# Designing a nanobody against an anti-sigma factor antagonist

The target is an anti-sigma factor antagonist from Actinomycetes, a member of a protein family that helps regulate bacterial transcription. The site is a helical surface where hydrophobic side chains lie among polar and charged ones. All structures and binding effects described here are computed, not measured.

Target sequence: MPVVVIGGEIDTSNDAEISRVIGAQLEPRMPLVVVDLRKVRFLGSAGVRLLLENHLLARSVGTTFIVVADHRVVLRPLEITGLDHIVELHSGFPELVDHSSP

Starting nanobody: QVQLQESGGGLVQAGGSLRLSCTYSGQTSDLLMLGWFRQAPGKERETVATIIVLADNTQYADAVKGRFTISRDNAKDTVYLEMNSLKPEDTAVYYCASATFDNPEEEDYNWGQGTQVTVSS

Predicted structure:
């Protein structure tokens, strides 16, 4: 299970490199890719766009794409843009847990 | 900057249908969202329907679900609101608006001039 851990700031200065790293993990044979943003201190508009674009790429190749984030620094930009309804978000590392189970 | 122009408003009887159009132009490469909003007299402006452009993901206000459809014709740079089963409470000025990835909050949207929809009993 590939996990891409990103920290610091995500903006136009590094968005192409981050997209390339995530894109490399989205090869058609990967069942699941996780992008861990819990160490991110700033998510700019370029970061929001690259998350959406890589989500769409993952869907096109049949890969499950999950973003881990637990701070308003990442969550608020995603909520403001409406991407929280599109991208699968978890507050911690994904577990195979039935969300409807008590 | 994106420019927006609505058309298609008018007077229609309750139970009727109307299709609103909004053409957009300008710098569309950073376009995040296109949407329809409305403001009735004495009320705050409210979201009617939105589409996240790259994902073709649509969202609707509860009051219009099942009656209204937002759609986009990419070849014509046009977003539509197809309104069916219209009710008097749908009477409002309808606005087309856009958001960009750089300016995603409603206070920074680009707005059209609005088109009046009046639904008579």
């Amino acid at each position: 299970m590939p996990v891409v851990v990103i920290g610091g700031e995500i903006d136009t200065s590094n968005d192409a490199e981050i997209s390339r790293v995530i894109g490399a993990q989205l090869e058609p044979r990967m069942p699941l890719v996780v992008v861990d943003l819990r160490k991110v201190r700033f998510l700019g508009s370029a970061g929001v766009r690259l998350l959406l674009e890589n989500h769409l790429l993952a869907r096109s190749v049949g890969t499950t794409f999950i973003v881990v984030a637990d701070h308003r620094v990442v969550l608020r930009p995603l909520e403001i843009t409406g991407l929280d309804h599109i991208v699968e978000l978890h507050s911690g590392f994904p577990e195979l847990v039935d969300h409807s189970s008590p | 900057q994106v420019q927006l122009q609505e058309s298609g408003g008018g007077l229609v009887q309750a139970g009727g249908s109307l299709r609103l159009s909004c053409t957009y132009s300008g710098q569309t490469s950073d376009l995040l969202m296109l949407g329809w909003f409305r403001q009735a007299p004495g009320k705050e402006r409210e979201t009617v329907a939105t589409i996240i452009v790259l994902a073709d993901n649509t969202q609707y206000a509860d009051a219009v679900k099942g009656r209204f459809t937002i759609s986009r014709d990419n070849a014509k740079d046009t977003v539509y609101l197809e309104m069916n089963s219209l009710k008097p409470e749908d009477t409002a000025v309808y606005y087309c608006a856009s958001a960009t990835f750089d300016n995603p909050e409603e206070e920074d949207y680009n707005w059209g001039q609005g088109t009046q929809v009046t639904v008579s009993s």

Residues are numbered sequentially along each chain, not by an antibody scheme. In the starting model, all three of the nanobody's binding loops, CDR1, CDR2 and CDR3, reach the target. Each design makes one swap in the best design so far and is compared with it.

## The loops around the target's Arg49, Leu52 and Ile86

Does D30N, in CDR1, weaken binding? Yes, the prediction is far worse. The binder's Asp30 forms a salt bridge with the target's Arg49, and with asparagine there, the nanobody cannot be placed reliably on the target. Asparagine is about the same size but neutral, which suggests that the charge matters. Asp30 stays.

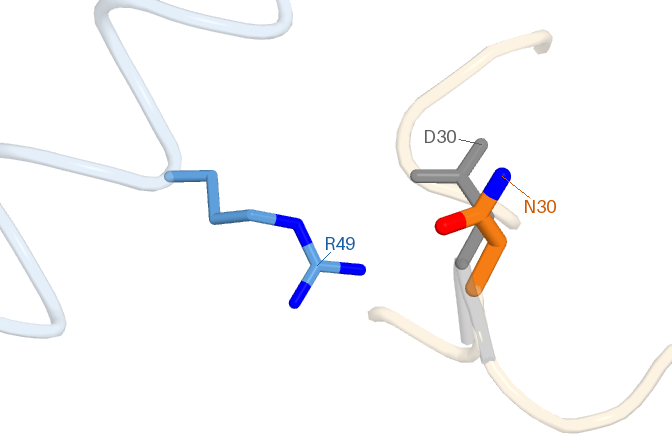
D30N is overlaid on the earlier pose near the target's Arg49, with the old side chain in gray, the new one in orange and the target in blue. The close-ups each come from a single predicted structure, whose polar contacts are dashed; the text goes by what most predictions agree on, which may be fewer bonds.

Would the nanobody bind better or worse after A55R, in CDR2? Much worse, according to the prediction. The binder's Ala55 rests against the target's Ile86, while the arginine design has no dependable binding arrangement. A long, charged side chain probably fits poorly where a methyl group meets a hydrophobic surface, and the swap is dropped.

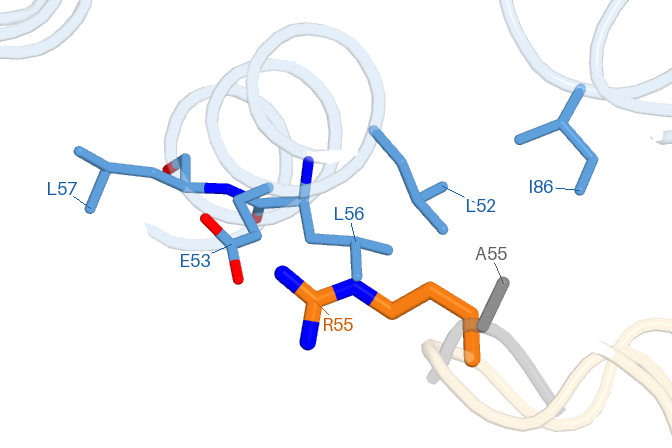
A55R is laid onto the earlier pose among the target's Leu52, Glu53, Leu56, Leu57 and Ile86.

How would you tag L54M, also in CDR2: better, worse or tie? Better, in predicted binding. The binder's Leu54 touches the target's Leu52, and methionine keeps that contact while also reaching Arg49, Glu53 and Leu56. Its unbranched, flexible chain may lie along the helix more easily, where even charged residues offer nonpolar stems to rest on. Met54 is carried forward.

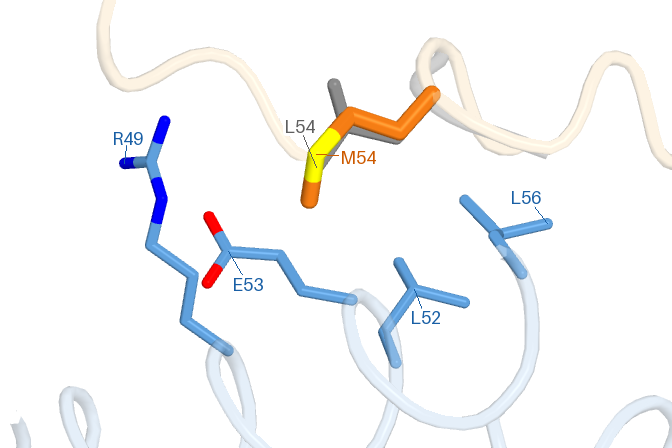
L54M is shown with the target's Arg49, Leu52, Glu53 and Leu56.

Does I52L, in the same loop, weaken binding? Yes, it is predicted to do so severely. The binder's Ile52 sits against the target's Ile86, and the leucine design yields no trustworthy model of the complex. The two side chains are isomers that branch at different carbons, so shape seems to count here as well as hydrophobicity. Ile52 is kept.

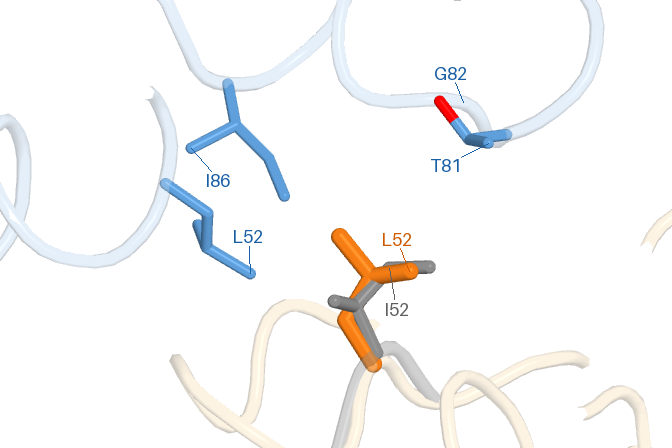
I52L is superimposed on the earlier pose beside the target's Leu52, Thr81, Gly82 and Ile86.

Would the nanobody bind better or worse after T100D, in CDR3? Neither, binding is expected to be similar. Neither threonine nor aspartate makes a lasting contact with the target, which may be why the added charge has so little effect. The best design so far keeps Thr100.

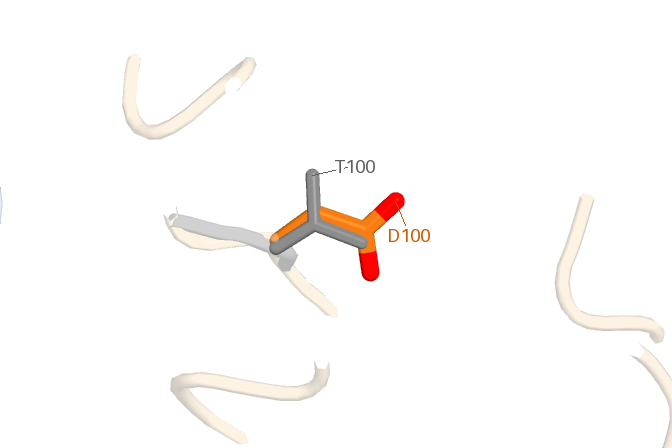
T100D is shown with no target residue close enough to draw.

Is M54K, back in CDR2, better, worse or a tie? Worse, by a wide computed margin. The binder's Met54 lies across the target's Arg49, Leu52, Glu53 and Leu56, but with lysine the nanobody's placement becomes uncertain. Lysine is also long and flexible, so reach alone seems insufficient. Its positive tip may be unwelcome beside the leucines and Arg49, even with Glu53 nearby. Met54 remains.

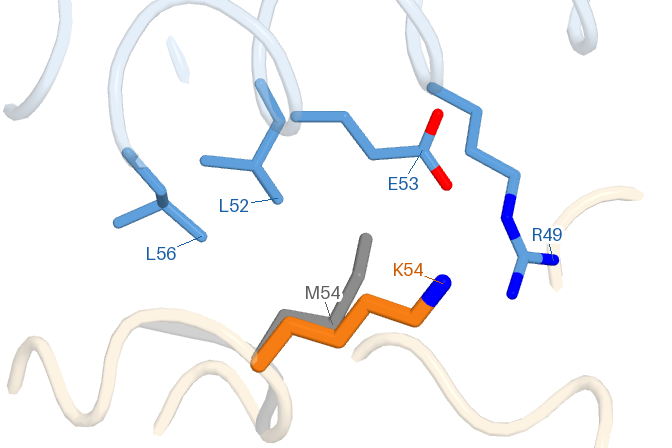
M54K is overlaid on the earlier pose with the target's Arg49, Leu52, Glu53 and Leu56.

Does N57D, further along CDR2, weaken binding? No, it greatly strengthens predicted binding. Both asparagine and aspartate lean on the target's Ile86, so the contacts do not explain the gain. The negative charge might suit the local electrostatics or steady the loop, but that is conjecture. Asp57 joins Met54 in the best design so far.

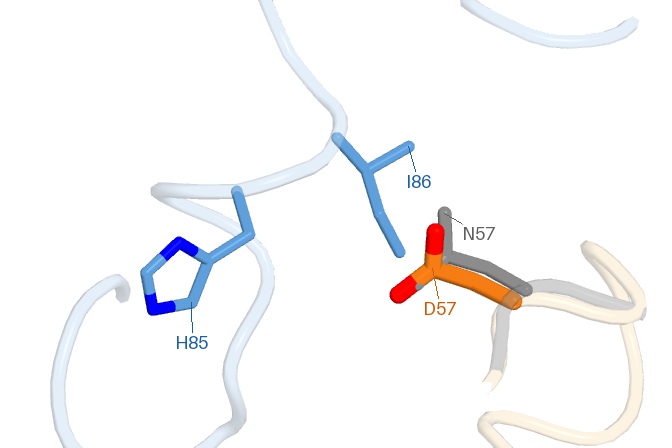
N57D appears beside the target's His85 and Ile86.

## CDR3 and the target's Ile80, Ser45 and Val48

Would the nanobody bind better or worse with E105Y? Far worse, the calculation indicates. The binder's Glu105 lies against the target's Ile80, as does tyrosine, so that contact leaves the loss unexplained. In the starting design, Glu105 also forms a salt bridge with the target's Arg76. The best design so far does not show that bridge, though a looser attraction could persist, and tyrosine would give it up. The swap is set aside.

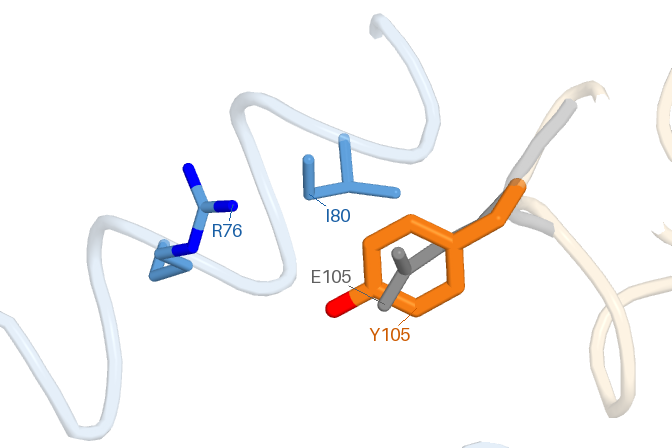
E105Y is drawn with the target's Arg76 and Ile80.

Which tag fits E105D: better, worse or tie? Worse, as modelled. Aspartate keeps the charge but is one carbon shorter, and it only grazes the target's Ile80, on which glutamate rests. Taken with the tyrosine design, this suggests that the position benefits from both reach and negative charge. Glu105 stays.

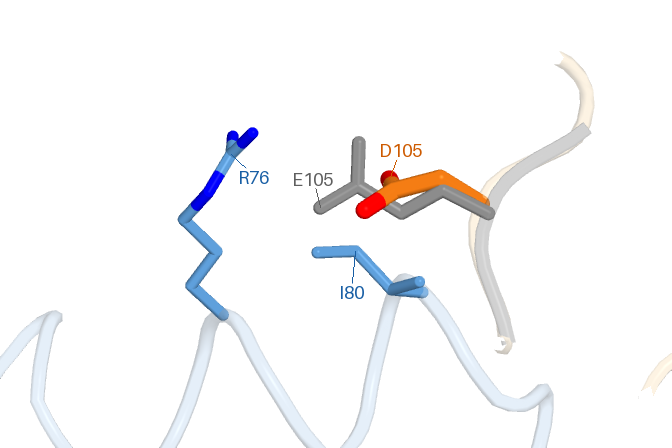
E105D is shown near the target's Arg76 and Ile80.

Does D102L weaken binding? Yes, it is predicted to. The binder's Asp102 makes a hydrogen bond to the target's Ser45, whereas leucine hardly meets that serine. A hydrocarbon side chain cannot accept a hydrogen bond from a hydroxyl group, which plausibly accounts for the loss. Asp102 is retained.

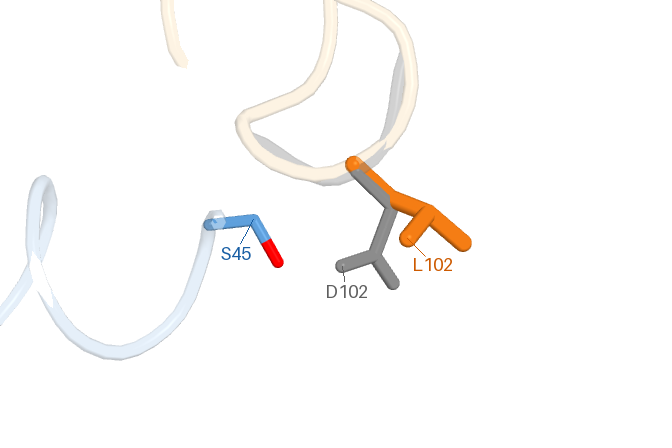
D102L appears next to the target's Ser45.

Would the nanobody bind better or worse after F101E? Much worse, by prediction. The binder's Phe101 nestles against the target's Val48, Arg49 and Leu52, and the glutamate design finds no convincing way to sit on the target. An acid might look like a partner for Arg49, but any such attraction apparently fails to replace the ring's broad nonpolar contact. Phe101 stays.

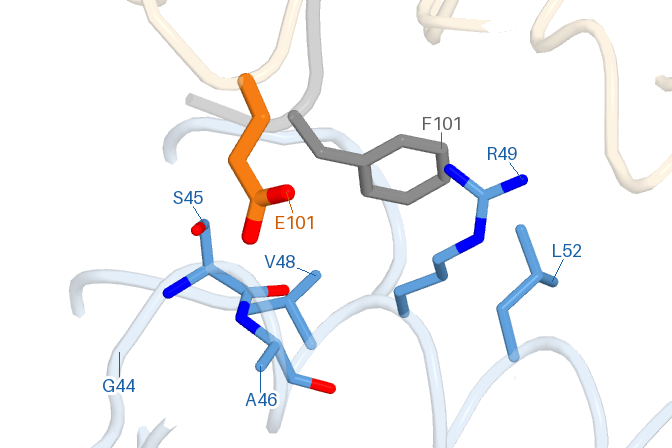
F101E is laid onto the earlier pose near the target's Ser45, Val48, Arg49 and Leu52.

## Along the target's Arg49 helix and across to its Ile86

With Met54 and Asp57 now in place, is D30N in CDR1 better, worse or a tie? Worse in predicted binding, though less drastically than before. This time the binder's Asn30 makes a hydrogen bond to the target's Arg49 in place of the salt bridge. The two CDR2 swaps together may help the interface tolerate the change, but the charged pair still seems preferable, and Asp30 is kept.

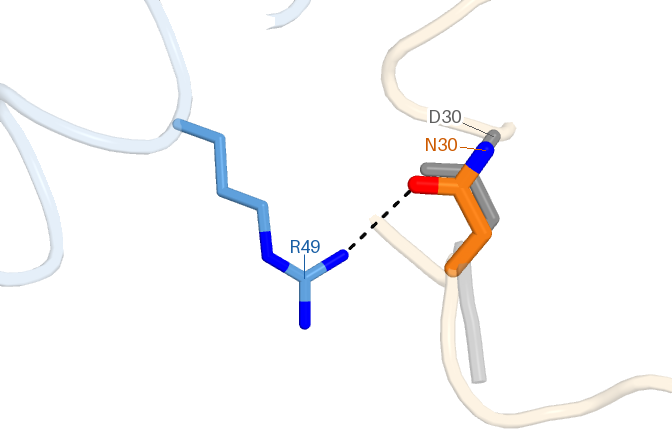
D30N is shown with the target's Arg49.

Does M54H, in CDR2, weaken binding? Yes, computed binding falls sharply. In the best design so far, Met54 contacts the target's Leu52, Glu53 and Leu56, while histidine merely brushes Leu56. A rigid, polar ring probably cannot follow the helix as methionine does. Of the residues tried here, only methionine is both unbranched and nonpolar, and it stays.

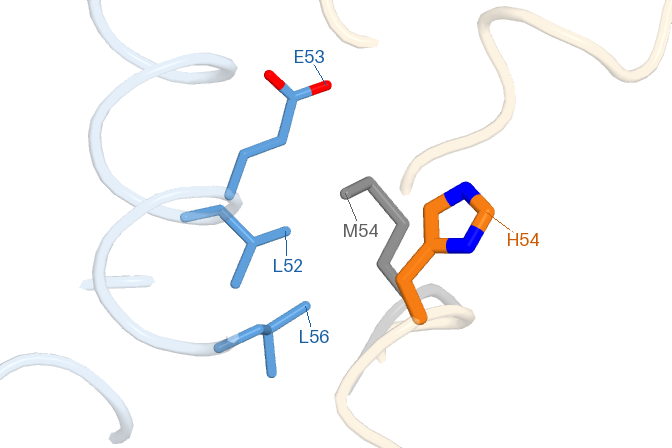
M54H is drawn beside the target's Leu52, Glu53 and Leu56.

Would the nanobody bind better or worse after A55P, one position along? It is expected to bind far worse. Alanine touches the target's Ile86, but the proline design gives no reliable complex from which to read contacts. Proline is fairly small, yet its ring adds bulk, restricts the backbone and removes an amide hydrogen, any of which could disturb CDR2. Ala55 remains.

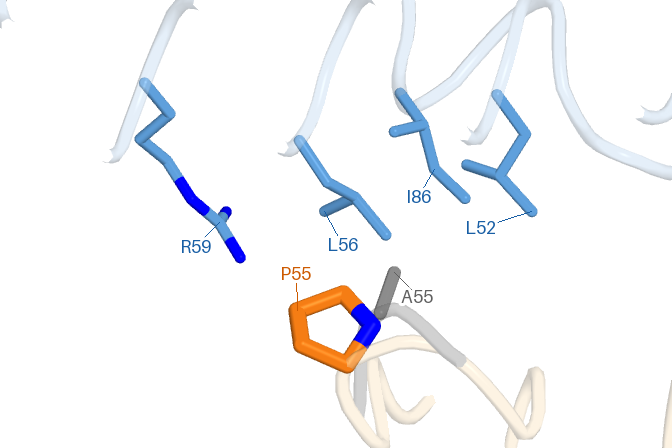
A55P is superimposed on the earlier pose with the target's Leu52, Leu56, Arg59 and Ile86.

How would you tag F101L, in CDR3: better, worse or tie? Worse, with a large predicted loss. Phenylalanine covers the target's Val48, Arg49 and Leu52, and with leucine the binding arrangement is in doubt. Since both a hydrophobic and a charged replacement fare badly, the ring's size and flat shape probably matter. Phe101 is retained.

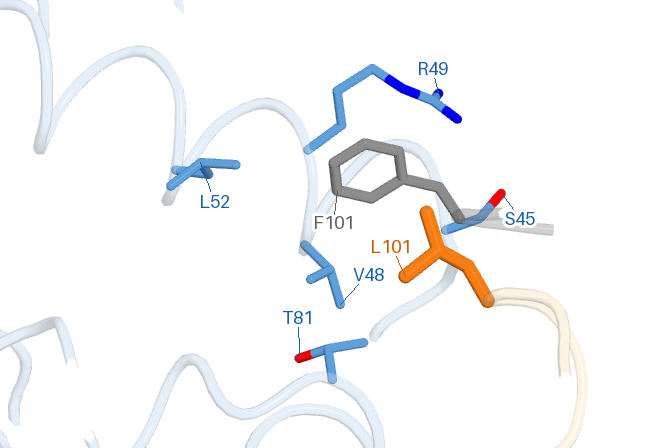
F101L appears among the target's Ser45, Val48, Arg49, Leu52 and Thr81.

Does D102Q, next in CDR3, weaken binding? Yes, greatly, in the model. Aspartate's hydrogen bond to the target's Ser45 disappears, and glutamine lies against the target's Phe42 instead. In CDR2, Met54 loses its contact with the target's Glu53, and Ala55 loses Ile86, which suggests that the nanobody shifts as a whole. Neither leucine nor glutamine appears able to stand in for the short acid, so Asp102 stays.

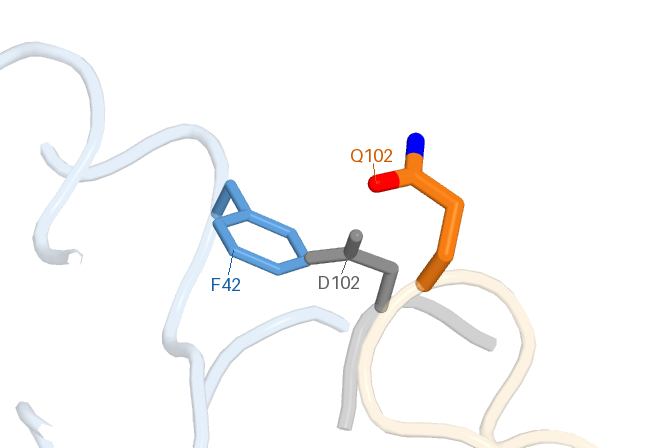
D102Q is shown by the target's Phe42, with the earlier binder laid onto the new pose.

Would the nanobody bind better or worse with A55L, in CDR2? Far worse, the prediction says. Alanine fits against the target's Ile86, and although leucine is a natural chemical match for isoleucine, this design has no credible position on the target. Together with arginine and proline, it points to a spot with little room for more than a methyl group. The swap is dropped.

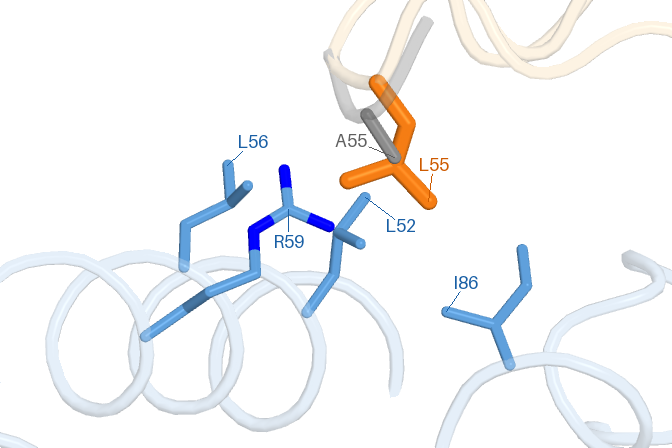
A55L is drawn with the target's Leu52, Leu56, Arg59 and Ile86.

## The whole interface

The best design overall carries L54M and N57D. Its interface is modelled with confidence, and it is predicted to bind far better than the starting nanobody.

Final nanobody: QVQLQESGGGLVQAGGSLRLSCTYSGQTSDLLMLGWFRQAPGKERETVATIIVMADDTQYADAVKGRFTISRDNAKDTVYLEMNSLKPEDTAVYYCASATFDNPEEEDYNWGQGTQVTVSS

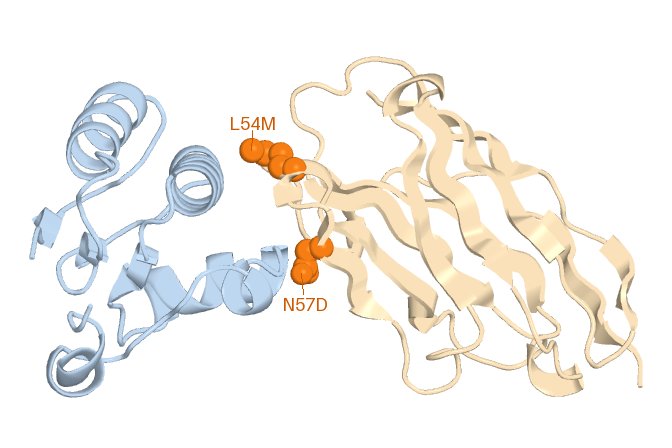
The final complex shows the target in pale blue and the binder in pale orange, with the side chains changed by L54M and N57D as orange spheres.

The predictions favor a binder that covers this target's hydrophobic surface with closely fitted shapes. That means an aromatic Phe101 against the target's Val48, Arg49 and Leu52, and a flexible, nonpolar Met54 along its Leu52, Glu53 and Leu56. Around the target's Ile86, they favor the binder's beta-branched Ile52, small Ala55 and acidic Asp57, although the reason for that last preference is unclear.

They also favor acids of particular lengths elsewhere on the binder: Asp30 pairing with the target's Arg49, Asp102 hydrogen bonding to its Ser45, and Glu105 reaching its Ile80. They argue against neutralizing these acids, shortening Glu105, replacing the ring of Phe101, enlarging or constraining Ala55, and putting lysine or histidine at binder position 54. Even a swap as mild as I52L can carry a large predicted cost on this surface.